The target was a globin with this sequence: MNQFNIASSNIYDKLGGEAFFYKLVDKFYDFIESDELLRPMYPEDLEPGKSHLAKFLIQFWGGPKQYSEERGHPRLRSRHMQFPIGDKERNIWVSHMISALKSMDINQGELKTLQNYFEKTATMMINK

The starting nanobody, numbered sequentially along its chain, was: QVQLQESGGGLVQAGGSLRLSCAASGSTSVFHMMDWDRQAPGKQRELVATIFFDGSTRYADSVKGRFTISRDNAKNTVYLQMNSLKPEDTAVYYCNALDFNFFRGGISYWGQGTQVTVSS

Backbone model:
């Protein structure tokens, strides 16, 4: 059994595996769907994005590497739909994710770990 | 368009060292995560090492203490320093970069691979 040792714990298993991340992403996208600022930045069909985000988080936190396997290699071209993302959009995004996290059945240590991750990584979304 | 170019592979005797490089072109952003994977003949691809956007790292148990992943953000390049090489490290080594956008998902990019052969 291969394990990835970010801080030596398999957070993926402790959170309840794949079911946790799919549920989290579903709750998060409910906030996205009703947010008038952010919703237009997403495609009309939200299901592919939900699947991709869940698989990414699963892999990141120590679960199966399905995201990297499905996103292919080699790629000759990648396609990005780029939107201006500033501090306002970043902060709203993080707020929705934190709200989704707080609705999950997790302890304070797990909440803090995931919240810290999302706060840190949200800056990578900024492109203006 | 983002492209990854691995280099630094080759033939080395057991106990030796190699340094792999993976240069990314077409992007100035720090990738969310970058991996080195390897695949030996007849085996499944396995993760070797990861470097995350914040500089933290993760290693497979089989290479921990012997391999070091690092990056140079100015050059958009990731390195894998491989010390105390063993014949079991013989494989094609692949660089993988994950350019993840939380709004829309993201794209995984792969290099073509570089052969590392460790002779006894």
């Amino acid at each position: 059994m291969n394990q990835f040792n970010i801080a030596s714990s398999n957070i993926y298993d402790k959170l309840g595996g794949e079911a946790f991340f799919y549920k989290l992403v579903d709750k998060f996208y409910d906030f996205i769907e009703s947010d008038e600022l952010l919703r237009p930045m997403y495609p009309e069909d939200l299901e592919p994005g939900k699947s991709h985000l869940a698989k990414f988080l699963i892999q990141f936190w120590g679960g199966p590497k399905q995201y990297s396997e499905e996103r292919g290699h080699p790629r000759l071209r990648s396609r990005h739909m780029q939107f201006p993302i500033g501090d306002k959009e970043r902060n709203i995004w993080v707020s929705h994710m934190i709200s989704a996290l707080k609705s999950m059945d997790i302890n304070q240590g797990e909440l803090k770990t995931l919240q810290n991750y999302f706060e840190k990584t949200a800056t990578m979304m900024i492109n203006k | 368009q983002v492209q990854l170019q691995e280099s630094g592979g080759g033939l080395v005797q057991a106990g030796g060292s190699l340094r792999l490089s993976c240069a990314a072109s077409g992007s100035t952003s720090v990738f969310h995560m970058m991996d080195w994977d390897r695949q030996a003949p007849g085996k499944q691809r396995e993760l070797v090492a990861t470097i995350f956007f914040d500089g933290s790292t993760r290693y497979a148990d089989s290479v921990k203490g012997r391999f070091t992943i690092s990056r140079d953000n100015a050059k958009n390049t990731v390195y894998l320093q491989m010390n105390s090489l063993k014949p079991e490290d013989t494989a094609v080594y692949y660089c993988n970069a994950l350019d993840f956008n939380f709004f829309r998902g993201g794209i995984s990019y792969w290099g073509q691979g570089t052969q590392v052969t460790v002779s006894s």

All structures and binding effects described here were computed predictions, plausible perhaps, but never measured.

The first candidate carried R104E in CDR3, where Arg104 had hydrogen-bonded to the backbone of target Met41 and rested against Pro43, Met81 and Phe83. It ranked higher and became the running best. The nanobody shifted, and Glu104 formed a salt bridge with target Arg79. Charge pairing may have helped, as may new packing by CDR1 and CDR2 against target Ile6, Ala7 and Phe60.

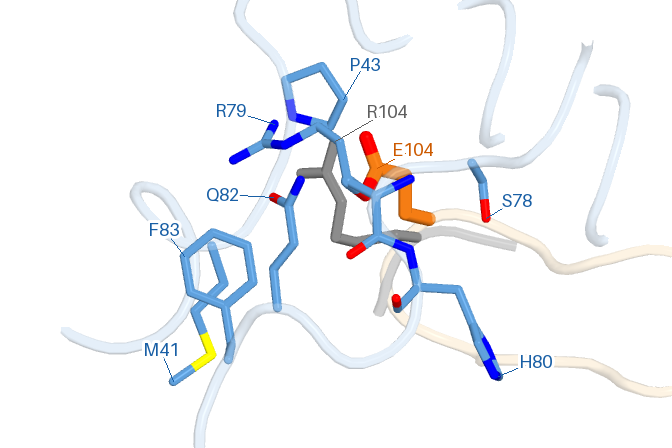
R104E is shown with the old side chain gray, the new one orange, and target residues including Met41, Arg79 and Phe83 blue. Each close-up shows one of several predicted models, with close polar atoms joined by dashes; the description keeps to bonds found in a majority of the models.

N96Q lengthened a CDR3 asparagine that had hydrogen-bonded to target Lys65 and Ser68. The mutation was predicted to diminish binding and was dropped. Gln96 kept only the Ser68 bond, suggesting that the extra methylene misplaced the amide.

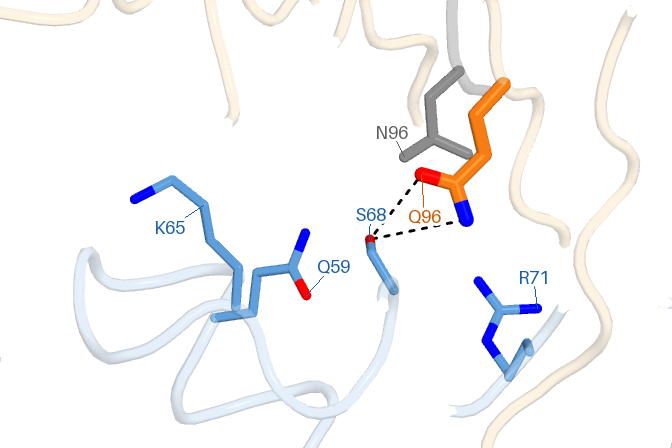
N96Q is shown near target Gln59, Lys65, Ser68 and Arg71.

N101D put a negative charge on a CDR3 residue that had only grazed target Met125. This candidate was superior by the score and was carried forward. Aspartate made no closer contact, so the gain had no clear local explanation. Elsewhere, the backbone of binder Phe102 recovered a hydrogen bond to target Tyr42, and framework Trp110 met target Lys65.

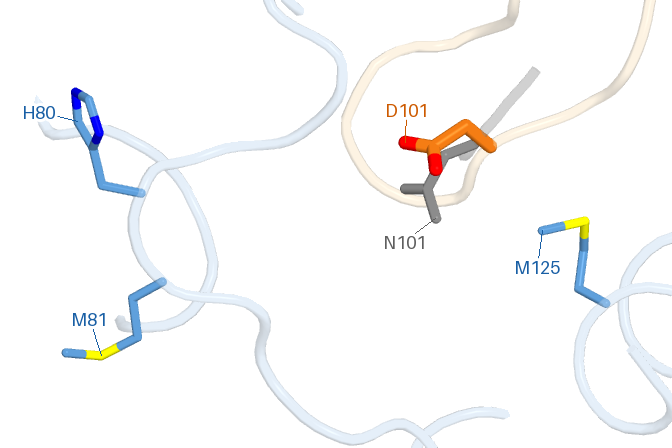
N101D appears beside target His80, Met81 and Met125.

D99M/F100L altered two CDR3 neighbors: Asp99 had formed a salt bridge with target Lys128, and Phe100 had lain against target Leu53, Phe56, Trp93, Thr121 and Met125. The pair was predicted to boost binding, and both were kept. Met99 merely brushed target Phe56, while Leu100 retained the Phe56, Thr121 and Met125 contacts. In CDR1, Val30 gained target Met124, and Met33 gained target Phe56 and Gln59. The smaller leucine perhaps let CDR1 settle, although neither mutation was tested alone.

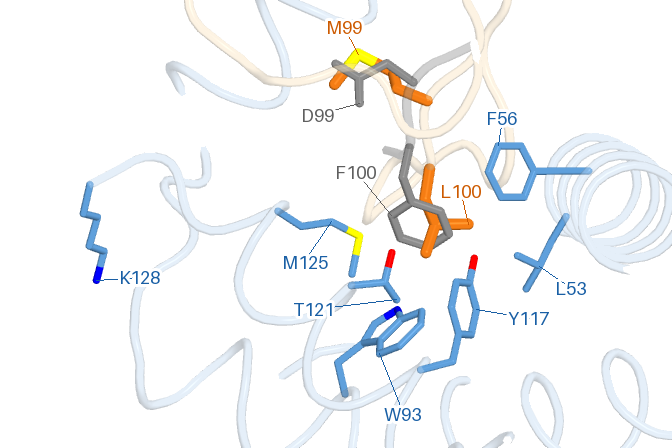
D99M/F100L is drawn with target residues including Phe56, Trp93 and Lys128.

Next came V30L/F102Y/S108N. Binder Val30 had touched target Met124, and binder Ser108 had skimmed target Glu70 to Gly72. Binder Phe102 had occupied a largely hydrophobic pocket formed by target Leu38, Tyr42, Ile85, Glu89, Trp93 and Met125. The candidate ranked far lower and was discarded. Leu30 kept its contact and Asn108 gained hydrogen bonds, but Tyr102 lost packing against target Leu38, Tyr42 and Glu89 while bonding to the Ala122 backbone. A hydroxyl may have suited this pocket poorly, though the other mutations could have contributed.

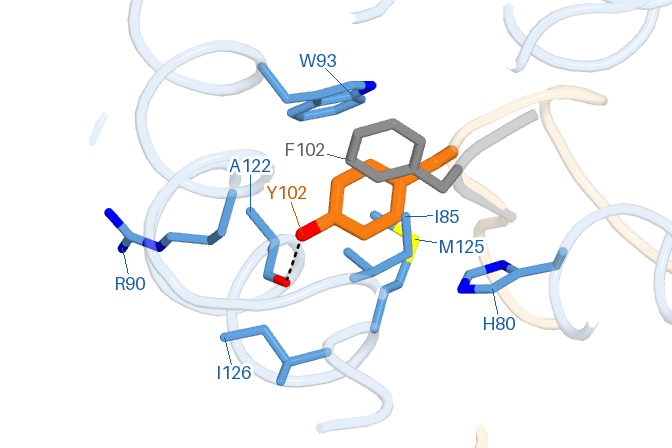
F102Y is shown among target Ile85, Trp93, Ala122 and Met125.

F103L/E104R/G106A changed more of CDR3. Phe103 had contacted target Met41, Tyr42, Arg79, His80, Phe83 and Ile85, the Glu104 backbone now bonded to target His52, and Gly106 had lightly touched target His52, Leu53 and Phe56. The combination ranked higher and became the running best. Leu103 held on to target Met41, Tyr42 and Phe83, Arg104 made only glancing contacts, and Ala106 nestled against target His52 and Phe56. The added methyl plausibly filled a small gap, but its share could not be separated. Glu104 had already lost its salt bridge, which may have made it dispensable.

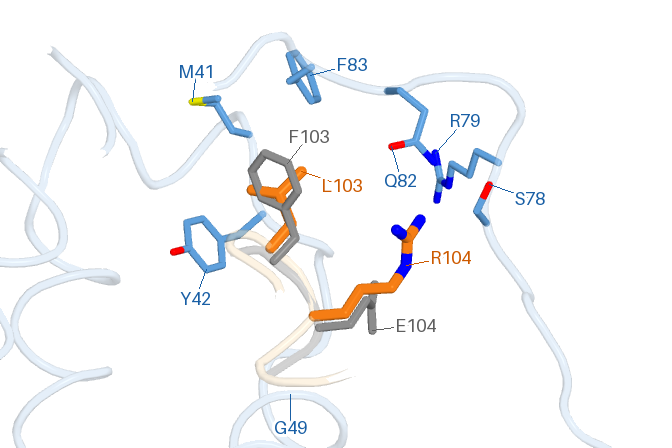
F103L/E104R appears with target residues including Met41, Tyr42, Arg79 and Phe83.

G105I placed a branched side chain on a CDR3 glycine lying near target Tyr29, Gly49 and Leu53. It was predicted to diminish binding sharply, and glycine stayed. Ile105 only grazed target His52, and the nanobody shifted, losing hydrogen bonds to target Gln59 and Tyr67. The loop probably needed glycine's small size or backbone freedom.

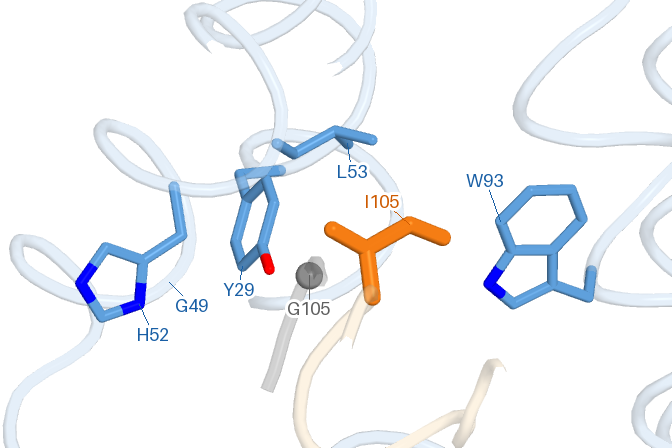
G105I is drawn near target Tyr29, Gly49, His52 and Leu53.

F102M exchanged the CDR3 ring in the pocket around target Trp93 for a flexible thioether. The candidate ranked about level with the running best and was not adopted. Met102 kept the backbone hydrogen bond and the packing against target Ile85, Glu89, Trp93 and Met125, suggesting that nonpolar bulk mattered more than aromaticity.

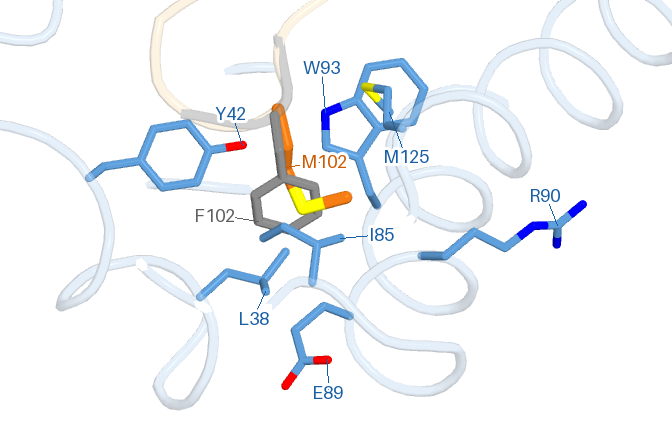
F102M is shown among target Leu38, Tyr42, Ile85 and Trp93.

H32T/N96E/F102Y altered the same pocket residue along with binder His32, which had packed against target Phe56, Thr121 and Met124, and binder Asn96, which had bonded to target Lys65. By the score it was far inferior, and none of it was kept. In a shifted pose, Thr32 retained only target Phe56, Glu96 paired with target Arg77, and Tyr102 contacted less of the pocket. Both candidates with Tyr102 thus fared badly, though neither isolated it.

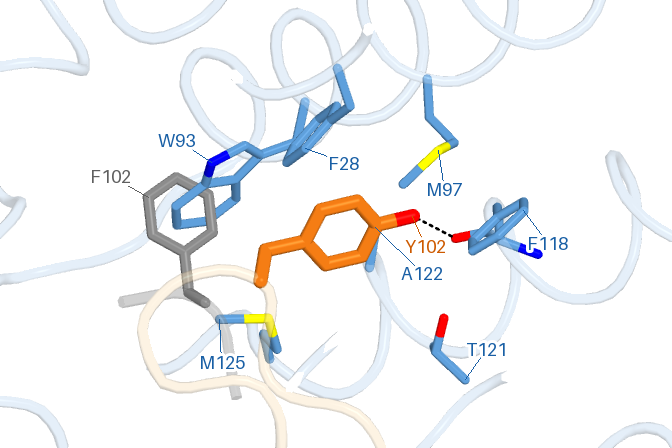
F102Y appears with target residues including Trp93, Phe118, Ala122 and Met125.

H32R changed only the CDR1 histidine seated against target Phe56, Thr121 and Met124. It ranked far lower, so histidine remained. Arg32 found no stable partner, and framework Asp37 and Arg45 lost their hold on target Tyr67. A long, charged side chain was probably a poor match for this mostly nonpolar patch.

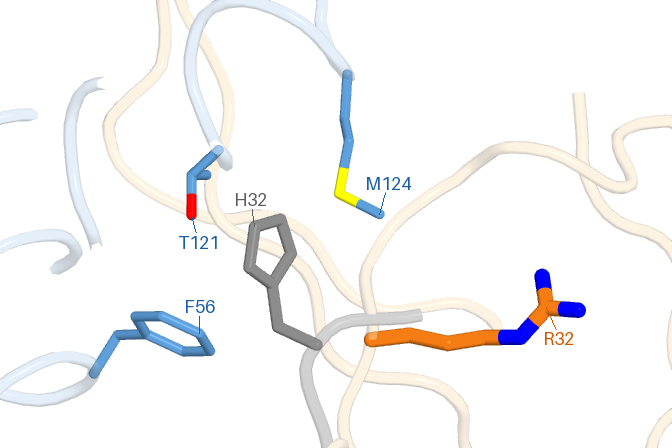
H32R is drawn beside target Phe56, Thr121 and Met124.

L100W enlarged the CDR3 leucine that touched target Phe56, Thr121 and Met125. The mutation was predicted to diminish binding greatly and was rejected. Trp100 reached target Leu53 and Trp93 but left Thr121, while binder His32 lost target Met124 and hydrogen bonds to target Gln59 and Tyr67 disappeared. As perhaps with the earlier phenylalanine, a large ring here seemed to gain local contacts at the expense of others.

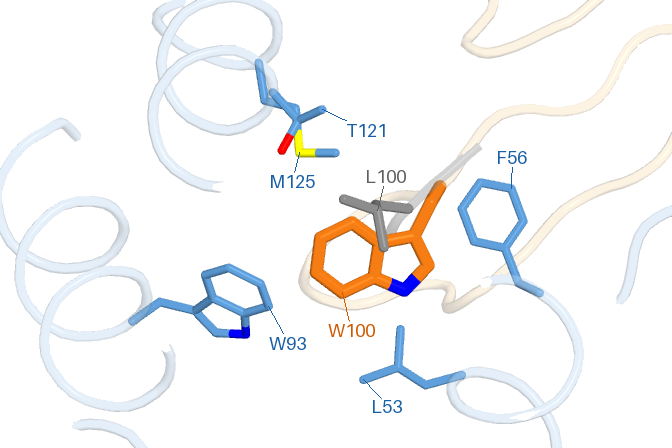
L100W is shown among target Leu53, Phe56, Trp93, Thr121 and Met125.

D54K/Y109N reversed the charge of a CDR2 aspartate that had touched target Ile6 and bonded to its backbone, and shrank a CDR3 tyrosine that had brushed target Arg75. The candidate was far inferior by the score and was set aside. Neither new residue held a steady contact, and the pose moved, breaking the salt bridge from binder Asp35 to target Lys65. Losing aspartate's hydrogen bond was a plausible cause, though untested alone.

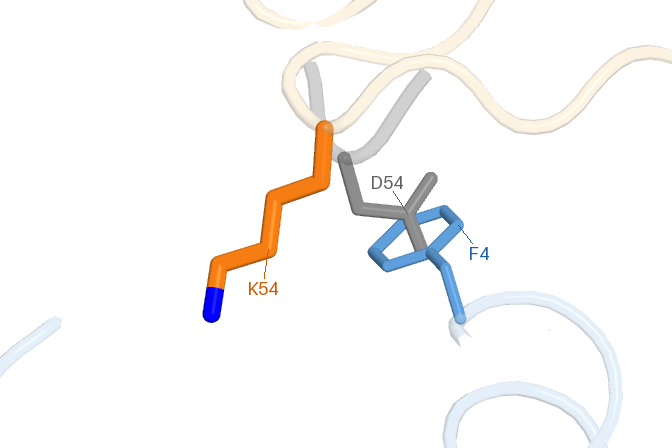
D54K appears near target Phe4, with the old binder laid onto the new pose.

V30G removed the CDR1 side chain resting on target Met124. Predicted binding was essentially unchanged, and valine stayed. Gly30 scarcely reached the methionine, implying that this contact contributed little.

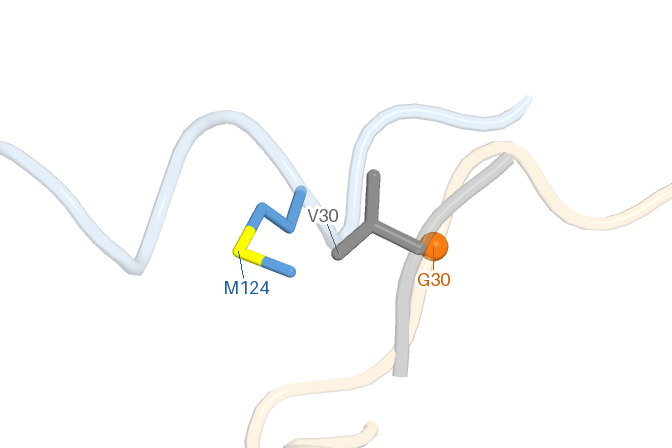
V30G is drawn beside target Met124.

D101Y/L103M/A106Q fell within CDR3, where Asp101 had grazed target Met125, Leu103 had lain against target Met41, Tyr42 and Phe83, and Ala106 had met target His52 and Phe56. It ranked far below the running best and was dropped. No reliable pose emerged, so contacts could not explain the result. Crowding by glutamine at the alanine site was one possibility.

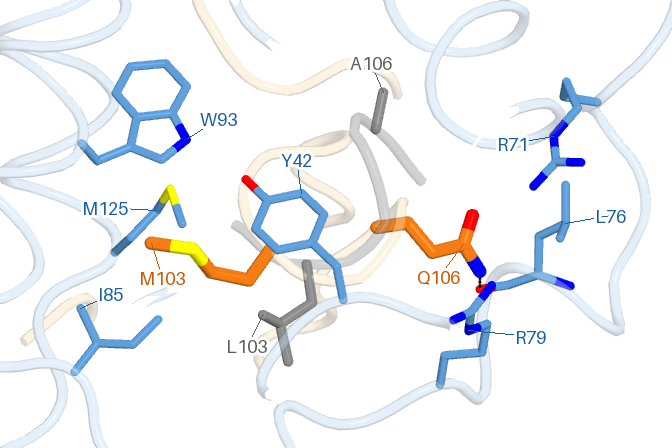
L103M/A106Q is shown with target residues including Tyr42, Arg79 and Trp93.

F52I/S56H/R104H spanned two loops. In CDR2, Phe52 had contacted target Ile6, Ala7 and Phe60, while Ser56 had touched target Asn5 and Ala7 and bonded to the latter's backbone. In CDR3, Arg104 had skimmed target Tyr29, Gly49 and His52. The candidate was comparable by the score and was not adopted. Ile52 kept only target Phe60, His56 kept only packing against target Ala7, and His104 met target Pro43. That new contact may have offset the losses in CDR2.

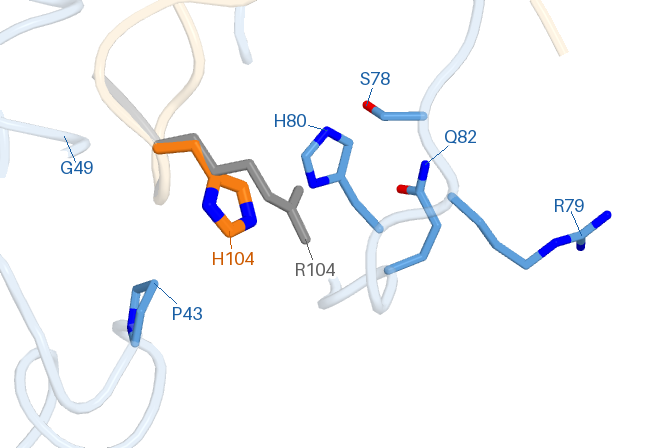
R104H appears near target Pro43, Gly49 and Arg79.

The best design overall ranked far higher than the start. It carried D99M/F100L/N101D/F103L/G106A, with position 104 restored to arginine: QVQLQESGGGLVQAGGSLRLSCAASGSTSVFHMMDWDRQAPGKQRELVATIFFDGSTRYADSVKGRFTISRDNAKNTVYLQMNSLKPEDTAVYYCNALMLDFLRGAISYWGQGTQVTVSS

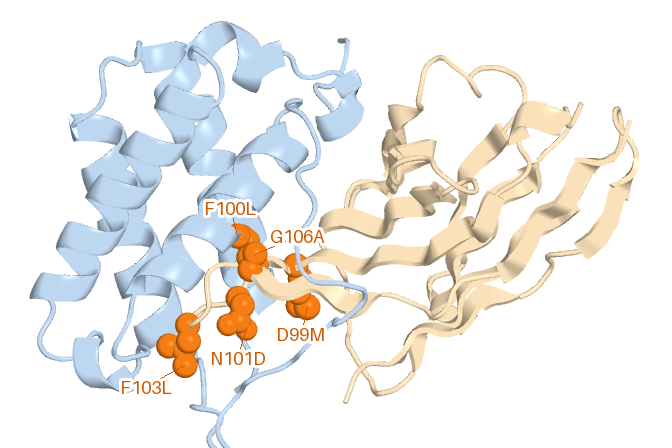
The final complex is shown with the target pale blue, the binder pale orange, and side chains that differ from the start as orange spheres.

The predictions favored a binder that covered the target's hydrophobic surface with nonpolar CDR3 side chains of fitting size: leucine at 100 against target Phe56 and Met125, phenylalanine or methionine at 102 beside target Trp93, leucine at 103 and alanine at 106, with glycine preserved at 105. Binder His32, Met33, Phe52 and Phe53 extended this packing across target Phe56, Phe60 and Met124. Short polar side chains completed the interface, with binder Asp35, Asp37 and Asn96 around target Lys65, and binder Asp54 at the backbone of target Ile6. Binder positions 30 and 104 appeared tolerant. The predictions argued against arginine at 32, glutamine at 96, tryptophan at 100 and isoleucine at 105, and, less certainly because they were never tested alone, against tyrosine at 102 and lysine at 54.